The target was a HicA family toxin from Olivibacter sp. SDN3, part of a type II toxin-antitoxin system; the chain shown may be one domain of the full protein. HicA toxins typically act by cutting messenger RNA.

Target sequence: MLPFTQNTLDKLEALFKRMGYKVRYEKGNFRTGSCMLQSSKVIVVNRFSNIEVKINSLLDLLKTIDPDTSKLDEKQKQFYYTIKQTL

The binding site was built around two neighbouring strands, with Arg24 and Glu26 on one side and Cys35, Met36 and Leu37 on the other, extended by Val44, Val45 and Asn46. Beside them lay a polar, glycine-containing loop running from Lys27 to Ser34, and a short helical stretch that offered Asp60, Leu61 and Thr64. The site therefore combined a greasy strand surface, a loop rich in exposed backbone, and a more polar helical edge.

The binder was a nanobody of 124 residues, numbered sequentially along the chain rather than by an antibody scheme.

Starting binder: QVQLQESGGGLVQAGGSLRLSCAASGRTSSLYAVGWFRQAPGKEREFVATVLWSSGLTVYADFVKGRFTLSRDNAKNMVYLQMNSLKPEDTAVYYCGATRKIGYVDAPANYDYWGQGTQVTVSS

Predicted structure:
């Protein structure tokens, strides 16, 4: 079980960044909201979501992609494949 | 099911403005995103702008940033695209699309519901 902490969020952001995505935080209302832009490889996250919602939003997005993992270090690969297998 | 109806297209001179409307009806509460796409003759549908249905977060294609503004009227289930400083290259059929699928919002293949389209023609 992933803890809903800033450290977990930081690890998810770093994972996406190593896979070639840019993570942007944009203003939305207080509800969940994140999306991806294919053309620019950008992940947009609602800045006003709480930490649990942000983490779950990123996990949901990660489930929908089959990205290039060649640049991940060994800890990041372990983290990524553990998430993909349990989602 | 979701039904989408576009309106507001027309003929306008370069530099002019138009406001497009998309009326969403049916089972709209579980939508993920509603967005605008456009298609010129002989070209693929091209992403313009989308709004995440729950959060109201908006994203834009690079080419329309600063000229077009997307907004939503939650009470009426309406999505608006205000198009300013229009150019002849903006000429296209504009489509409203909706999806329940989390993911890429700029990929037309991820959208399951489409309106009939509204023609925008910008003369030089």
């Amino acid at each position: 079980m992933l803890p809903f902490t800033q450290n977990t969020l930081d690890k998810l952001e770093a994972l996406f960044k190593r896979m070639g995505y840019k993570v942007r935080y944009e203003k939305g209302n207080f509800r969940t909201g994140s999306c991806m832009l294919q053309s620019s490889k950008v992940i947009v996250v609602n800045r006003f979501s709480n930490i649990e919602v942000k983490i779950n939003s990123l996990l949901d997005l990660l489930k929908t992609i089959d990205p290039d993992t060649s640049k991940l270090d060994e800890k990041q690969k372990q983290f990524y494949y553990t998430i993909k297998q349990t989602l | 099911q979701v039904q989408l109806q576009e309106s507001g297209g027309g003929l306008v001179q370069a530099g002019g403005s138009l406001r497009l409307s998309c009326a969403a009806s049916g089972r709209t509460s579980s939508l993920y995103a509603v967005g605008w796409f456009r298609q010129a003759p002989g070209k693929e549908r091209e992403f313009v702008a989308t709004v995440l249905w729950s959060s109201g977060l908006t994203v834009y294609a690079d080419f329309v940033k600063g000229r077009f503004t997307l907004s939503r009227d939650n009470a009426k289930n309406m999505v608006y695209l205000q198009m300013n400083s229009l150019k002849p290259e903006d000429t296209a059929v504009y489509y409203c699309g909706a999806t329940r699928k989390i993911g890429y919002v700029d990929a037309p293949a991820n959208y399951d519901y489409w309106g009939q389209g509204t023609q925008v023609t910008v003369s030089s």

In the starting model, CDR2 covered the loop and strands: Leu52 packed against Gly33, Ser34 and Cys35, Leu57 against Glu26 and Val44, and Val59 against Cys35 and Val44. CDR3 ran along the Cys35 to Ser39 segment, with Gly103 and Val105 both pairing with Met36, backbone to backbone. Every structure and outcome below was computed, judged from the interface a model predicted, and none was measured. Each variant was compared with the reference, meaning the best design up to that point.

The first variant carried Tyr104Met, in CDR3. It is worth a look, because it was predicted to impair binding to the target by a wide margin, so the reference stayed as it was. Tyr104 had hydrogen-bonded to the target's Tyr21 and packed against Met36, Leu37, Gln38 and Ile65. With methionine, the model could not place the residue reliably. Methionine is greasy but has neither an aromatic ring nor a hydroxyl, and losing both probably cost the contact with Tyr21.

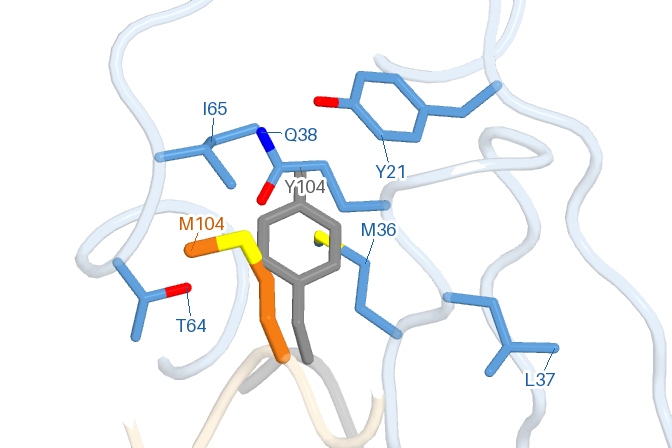
Tyr104Met near target residues Tyr21, Met36, Leu37 and Gln38, with the old side chain in gray, the new one in orange and the target in blue. Throughout, dashed lines are the polar contacts of just the one model drawn; a bond that most other predictions lack is treated as absent in the text.

Next came Tyr32Asn, in CDR1. With this mutation, the complex was predicted to form less readily than the reference complex, and the change was dropped. The side chain of Tyr32 had hydrogen-bonded to the backbone of the target's Ser34. Asn32 held no lasting contact with the target. Asparagine is polar too, but much smaller, so it may simply have been too short to reach.

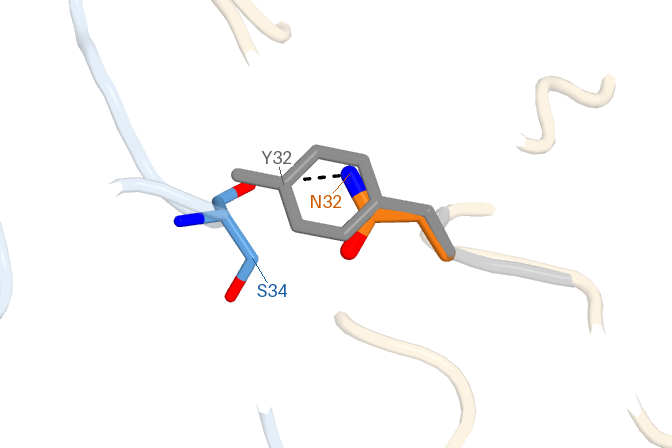
Tyr32Asn near target Ser34, with the old binder laid onto the new pose.

Two mutations were then made together: Ser54Gly in CDR2 and Val105Thr in CDR3. The double variant was predicted to bind the target far less avidly than the reference, which was kept. Ser54 had used its backbone to hydrogen-bond to the target's Asn29, while Val105 had packed on Cys35 and paired with Met36 through its backbone. Neither new residue could be placed with confidence. Threonine is close to valine in size but more polar, which may have suited Cys35 less well, though the pair does not show which mutation did the damage.

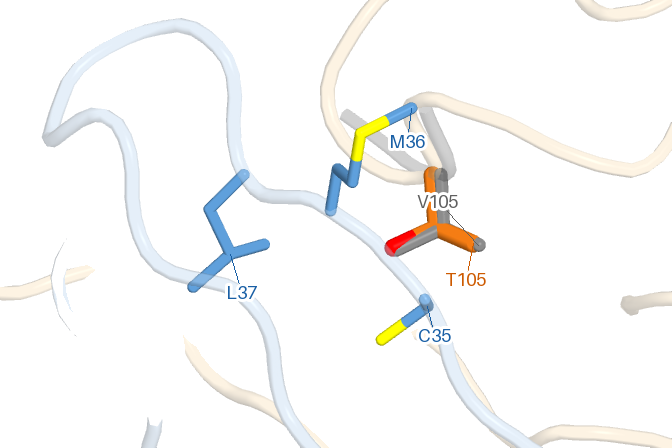
Val105Thr near target residues Cys35, Met36 and Leu37.

Ser55Gly changed a neighbouring CDR2 position. Status of Ser55Gly: predicted affinity improved over the reference, and the mutation was carried forward. Ser55 had made two hydrogen bonds to the target's Asn29 through its backbone, one of them to Asn29's own backbone. Gly55 gave these up for a single backbone hydrogen bond to Thr32. A count of bonds would not have predicted the gain. Glycine is small and flexible, so the loop may have settled more comfortably against the target.

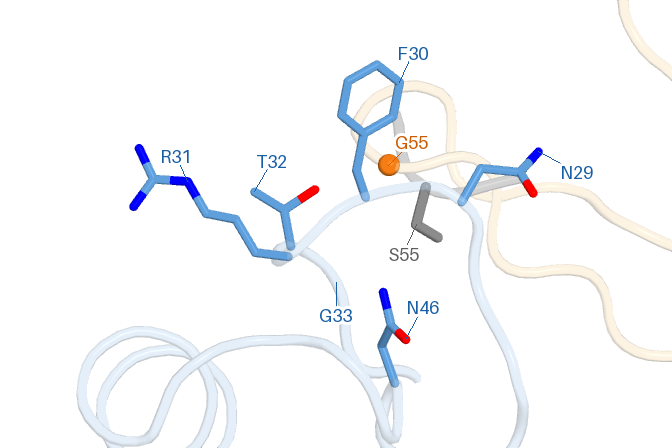
Ser55Gly near target residues Asn29, Phe30, Arg31, Thr32 and Gly33.

With Gly55 now in the reference, Leu52Pro in CDR2 was combined with Gly103Asp in CDR3. The pair is worth a look, because it was predicted to impair binding to the target severely, and neither mutation was kept. Leu52 had packed on the target's Gly33, Ser34 and Cys35, and Gly103 had paired with the backbone of Met36. The model had no reliable placement for either replacement. Proline is rigid and aspartate adds a charge, so either could have been disruptive; the result cannot be divided between them.

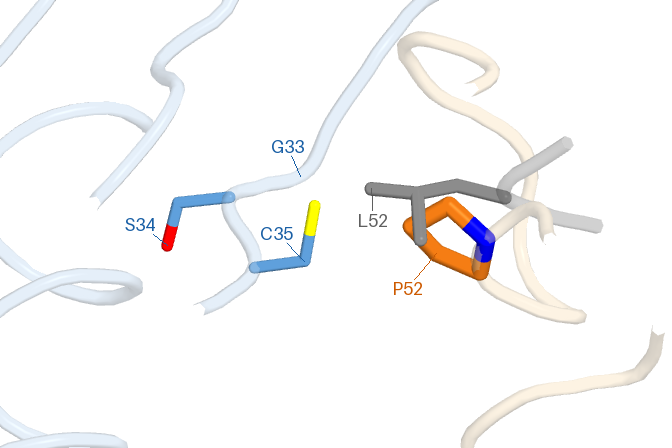
Leu52Pro near target residues Gly33, Ser34 and Cys35.

The same CDR2 position was then changed alone, as Leu52Lys. With lysine there, the complex was predicted to form much less readily, and the reference kept its leucine. Lys52 still packed on the target's Cys35, and its side chain hydrogen-bonded to the backbone of Ser34. The losses came elsewhere: Tyr32 let go of Ser34, Phe47 of Leu37, and Gly103 of Met36. Leu57 picked up Ser34 and Cys35 without making up the difference. A charged side chain probably fitted poorly where a greasy one had packed.

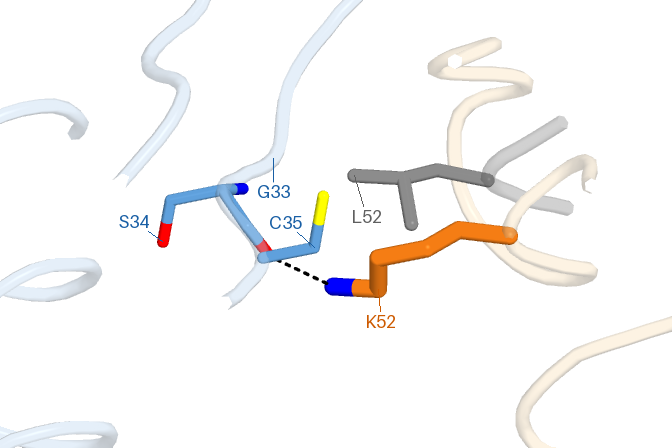
Leu52Lys near target residues Gly33, Ser34 and Cys35.

Ser54Asn in CDR2 and Ile102Leu in CDR3 were tested as a pair. This variant was predicted to bind the target less avidly than the reference, which did not change. In the updated reference, Ser54 only grazed the target's Thr32; Asn54 grazed Arg31 as well. Ile102 had packed on Thr64, and Leu102 spread onto Asp60 and Leu61 too. The wider contact did not bring a better prediction, and the contacts do not say why.

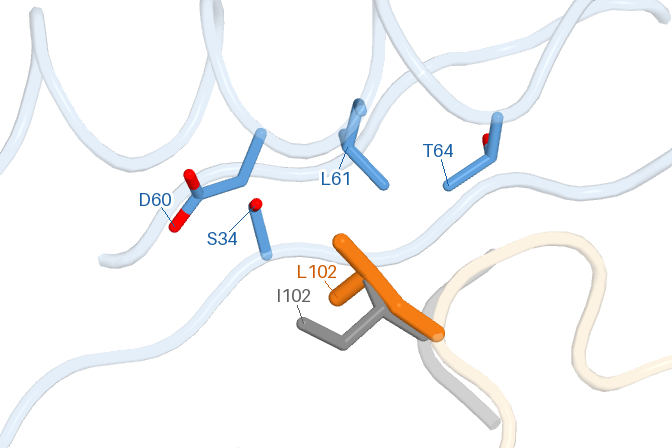
Ile102Leu near target residues Asp60, Leu61 and Thr64.

Gly103Phe placed a large aromatic residue in CDR3. Status of Gly103Phe: predicted affinity diminished versus the reference, so glycine remained. Gly103 had paired with the target's Met36, backbone to backbone. Phe103 lost that hydrogen bond and made only glancing contact with Met36, Thr64 and Ile65. The likely reason is bulk: a large ring where there had been no side chain may have kept the two backbones apart.

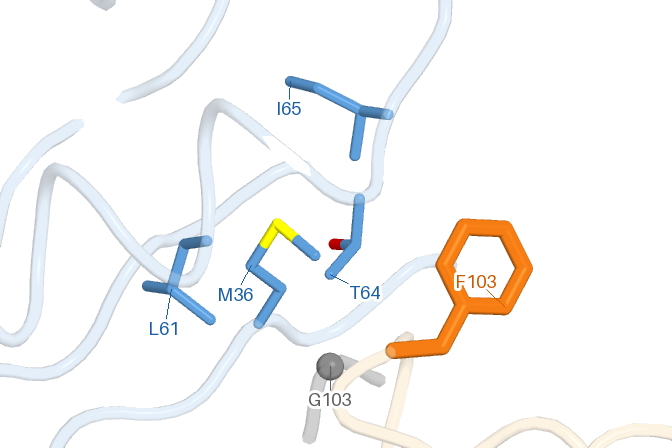
Gly103Phe near target residues Met36, Leu61, Thr64 and Ile65.

Gly55Asp returned to the position already changed from serine to glycine. It is worth a look, because it was predicted to impair binding to the target by a wide margin, and Gly55 was retained. On paper the contacts looked richer. Asp55 paired with the backbone of the target's Phe30, packed on Phe30 and Thr32, and used its side chain to hydrogen-bond to the backbone of Gly33. Gly55 had offered only its backbone bond to Thr32. Ile102 did lose its packing on Thr64, but that hardly accounts for so large a fall, and the contacts leave the rest unexplained.

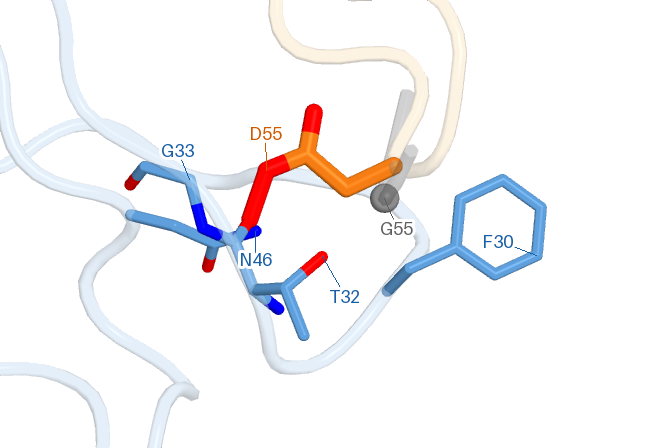
Gly55Asp near target residues Phe30, Thr32 and Gly33.

Ile102Leu was then made without a partner. On its own, it too was predicted to let the complex form less readily, and isoleucine stayed in the reference. Leu102 packed on the target's Asp60 as well as Thr64, where Ile102 had touched only Thr64. This showed that leucine was enough to lower the prediction without Asn54 beside it. The extra contact was again no guide to the outcome, and nothing in the contacts explains the drop.

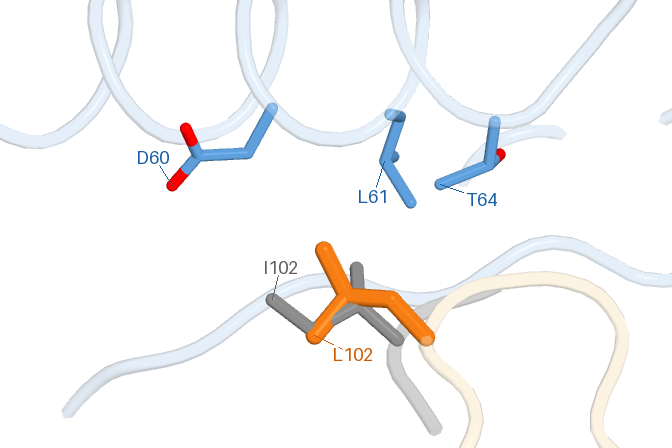
Ile102Leu, as a single mutation, near target residues Asp60, Leu61 and Thr64.

Val105Ile added one carbon to a greasy CDR3 side chain. The variant was predicted to bind the target less avidly than the reference, and valine was kept. Ile105 preserved the backbone pairing with the target's Met36 and the packing on Cys35, and it added Leu37. Around it, however, Phe47 lost Leu37, and Val59 lost both Cys35 and Val44. New contacts from Tyr32 to Cys35 and from Ser54 to the backbone of Thr32 did not compensate. The slightly larger side chain may have crowded its neighbours.

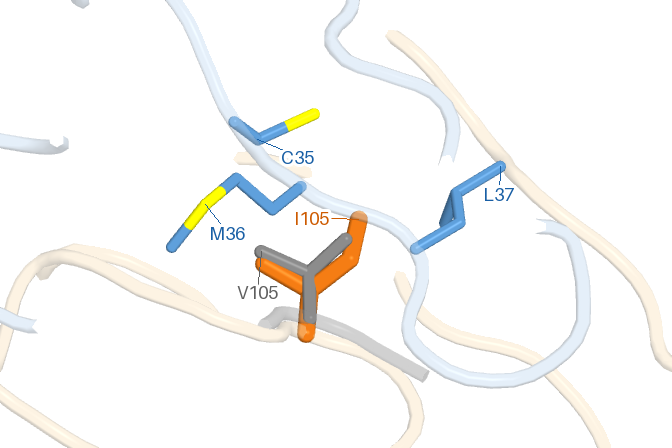
Val105Ile near target residues Cys35, Met36 and Leu37.

Gly55Asn in CDR2 was paired with Asp106Gly in CDR3. Status of Gly55Asn with Asp106Gly: predicted affinity greatly diminished versus the reference, and both were discarded. Asp106 had packed on the target's Leu37 and Gln38, and its side chain had hydrogen-bonded to Ser39 and to the backbone of Gln38 and Ser39. Gly55 had held Thr32 through its backbone. Neither new residue was confidently placed. Glycine has no side chain with which to replace the bonds of Asp106, a plausible part of the loss, though Asn55 may have contributed.

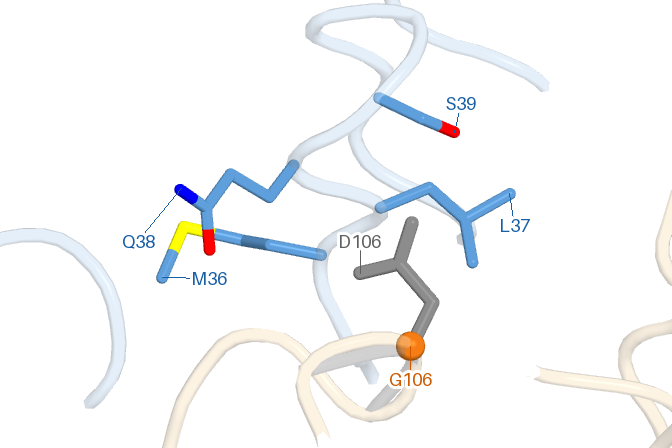
Asp106Gly near target residues Leu37, Gln38 and Ser39, with the variant laid onto the earlier design's pose.

Gly103Ser and Asp106Gln, both in CDR3, came next. The pair is worth a look, because it was predicted to impair binding to the target substantially, and the reference stood. At stake were Gly103's backbone pairing with the target's Met36 and Asp106's hydrogen bonds around Gln38 and Ser39. The model gave no dependable position for Ser103 or Gln106. Glutamine is polar but longer than aspartate and uncharged, so it may not have been an equivalent partner; the share due to Ser103 is unknown.

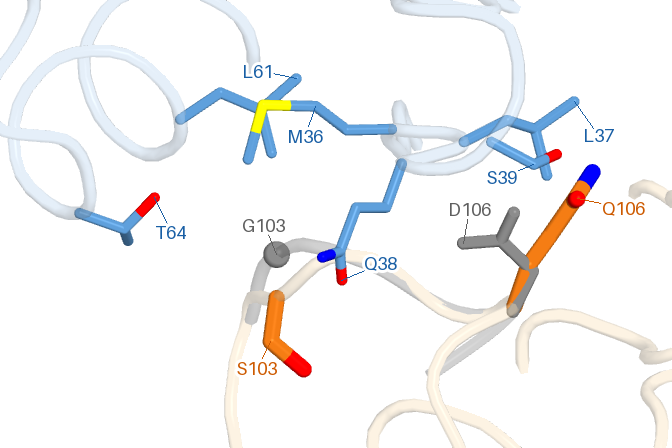
Asp106Gln and Gly103Ser near target residues Met36, Leu37, Gln38 and Ser39, with the variant laid onto the earlier design's pose.

Gly56Tyr in CDR2 was combined with Ile102Phe in CDR3. With both in place, the complex was predicted to form much less readily, and neither was adopted. Gly56 had merely brushed the target's Phe30, whereas Tyr56 made a backbone hydrogen bond to Thr32. Leu52 and Leu57 gained packing on Thr32 as well. Phe102 moved from Thr64 to Asp60. Two bulky aromatic residues may have been hard to fit, but the contacts do not single out either one.

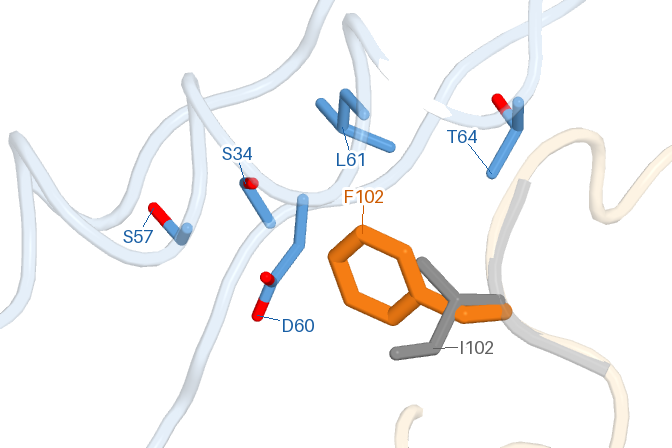
Ile102Phe near target residues Asp60, Leu61 and Thr64.

Gly55Phe was tried together with Val105Ile. This variant was predicted to bind the target far less avidly than the reference, so Gly55 and Val105 both remained. Phe55 paired with the backbone of the target's Arg31 and packed on Thr32, Gly33 and Ser34. Ile105 contacted Cys35, Leu37 and Met36 as it had alone. Meanwhile Phe47 lost Leu37, Leu52 lost Gly33, and Val59 lost Cys35. Val105Ile by itself had brought a smaller predicted loss, which hints that bulky Phe55 added to the harm.

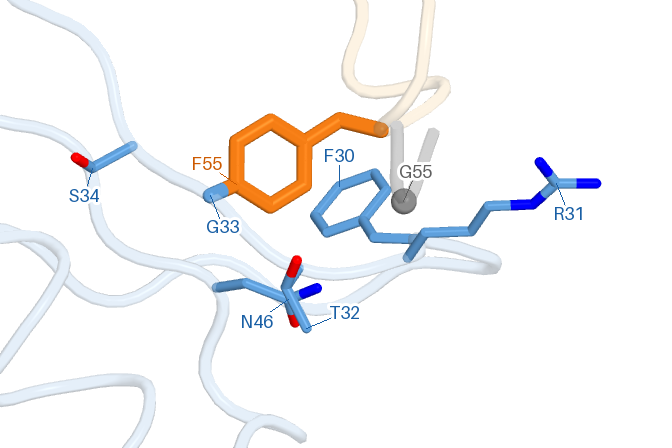
Gly55Phe near target residues Arg31, Thr32, Gly33 and Ser34.

Gly103Ile and Tyr104Trp altered two adjacent CDR3 residues. Status of Gly103Ile with Tyr104Trp: predicted affinity sharply diminished versus the reference, which was left unchanged. Gly103 had paired with the target's Met36, while Tyr104 had hydrogen-bonded to Tyr21 and packed on Met36, Leu37 and Gln38. Neither replacement had a trustworthy position. Tryptophan keeps an aromatic character but lacks tyrosine's hydroxyl and is larger, which may have mattered, as may the added bulk at 103.

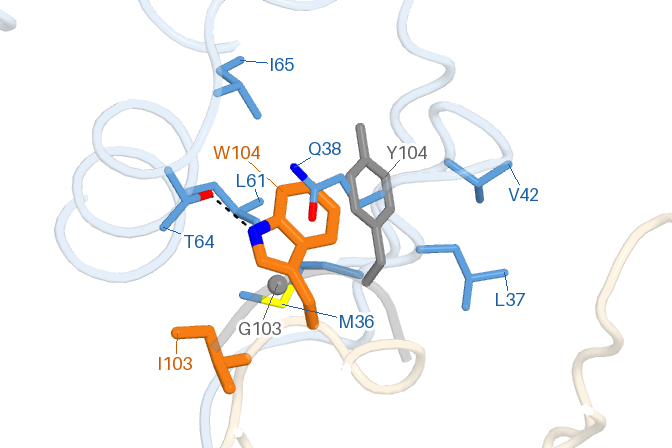
Tyr104Trp and Gly103Ile near target residues Met36, Leu37, Gln38 and Ile65.

Gly56Asp in CDR2 was joined with Ile102Val in CDR3. The pair is worth a look, because it was predicted to improve binding to the target, and both mutations entered the reference. Asp56 packed on the target's Gly28 and Asn29, its side chain hydrogen-bonded to the backbone of Asn29, and its own backbone bonded to Thr32. Val102 packed on Asp60 and Thr64. Tyr32 also gained Cys35, Leu52 gained Thr32, and the side chain of Ser54 reached the backbone of Gly33. A small, polar aspartate plausibly suited the exposed loop backbone, but the two mutations were never separated, so the gain belongs to the pair.

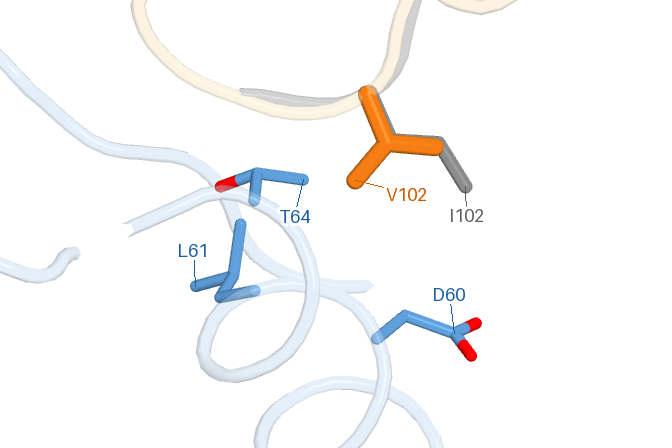
Ile102Val near target residues Asp60, Leu61 and Thr64.

Val105Glu put a charge into the middle of CDR3. With it, the complex was predicted to form much less readily than the new reference complex, and Val105 was kept. Val105 had packed on the target's Cys35 and paired with the backbone of Met36. Glu105 could not be placed with any confidence. A negative charge was probably a poor match for a spot where a greasy side chain had packed.

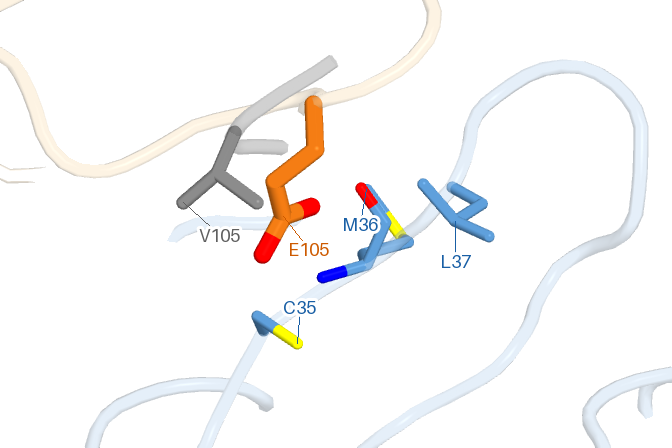
Val105Glu near target residues Cys35, Met36 and Leu37.

Ser54Arg brought a long, positively charged side chain to CDR2. The variant was predicted to bind the target less avidly than the reference, and serine stayed. The side chain of Ser54 had hydrogen-bonded to the backbone of the target's Gly33. Arg54 only skimmed Arg31, Thr32 and Gly33. Its size, and a charge like that of nearby Arg31, may both have worked against it.

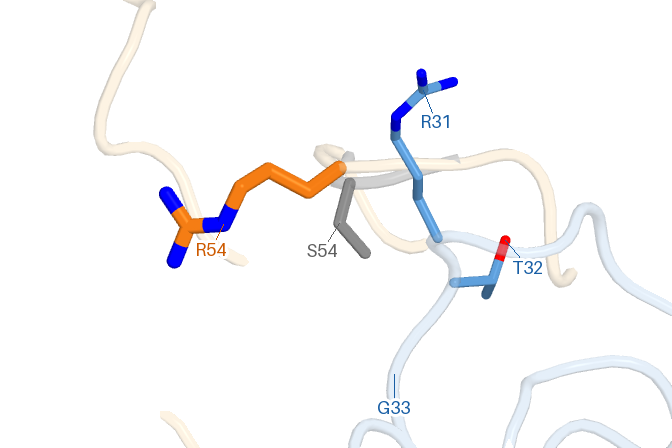
Ser54Arg near target residues Arg31, Thr32 and Gly33.

The best design overall was therefore the reference carrying Ser55Gly, Gly56Asp and Ile102Val. It was predicted to bind far better than the starting nanobody, with a confidently modelled interface.

Final binder: QVQLQESGGGLVQAGGSLRLSCAASGRTSSLYAVGWFRQAPGKEREFVATVLWSGDLTVYADFVKGRFTLSRDNAKNMVYLQMNSLKPEDTAVYYCGATRKVGYVDAPANYDYWGQGTQVTVSS

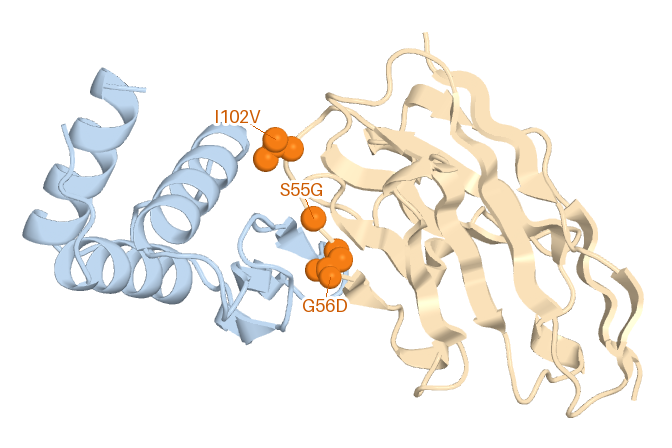
The whole final complex, with the target in pale blue, the binder in pale orange, and the side chains that differ from the start as orange spheres.

Taken together, the predictions favored a binder that kept CDR3 close along the target's Cys35 to Ser39 segment. Position 104 favored tyrosine, which combined an aromatic ring with a hydrogen bond to Tyr21; methionine failed alone, and tryptophan failed alongside Gly103Ile. Position 103 favored glycine, whose backbone paired with Met36. Phenylalanine was worse there by itself, while aspartate, serine and isoleucine were tested only in pairs. Position 105 favored valine: isoleucine was worse and glutamate much worse, with threonine less certain because it came with another mutation. Aspartate looked valuable at 106 for its bonds around Gln38 and Ser39, though both replacements had partners.

In CDR2, position 52 favored a greasy leucine against Gly33, Ser34 and Cys35, and lysine there was strongly disfavored. Position 55 favored glycine over serine and, by a wide margin, over aspartate; asparagine and phenylalanine also fared badly, but in pairs. Serine served best at 54, where arginine was worse. Aspartate at 56 matched the exposed backbone near Asn29, but its benefit could not be separated from that of valine at 102, where leucine was worse than isoleucine. In CDR1, tyrosine at 32 was favored over asparagine for its reach to Ser34. Phe47, Leu57 and Val59 also packed on the strands, but no mutation tested them.

The main things to avoid were charge where Leu52 and Val105 packed, bulk at Gly103, and side chains added at Gly55. New contacts alone were a poor guide: several variants gained them and were still predicted to bind less well.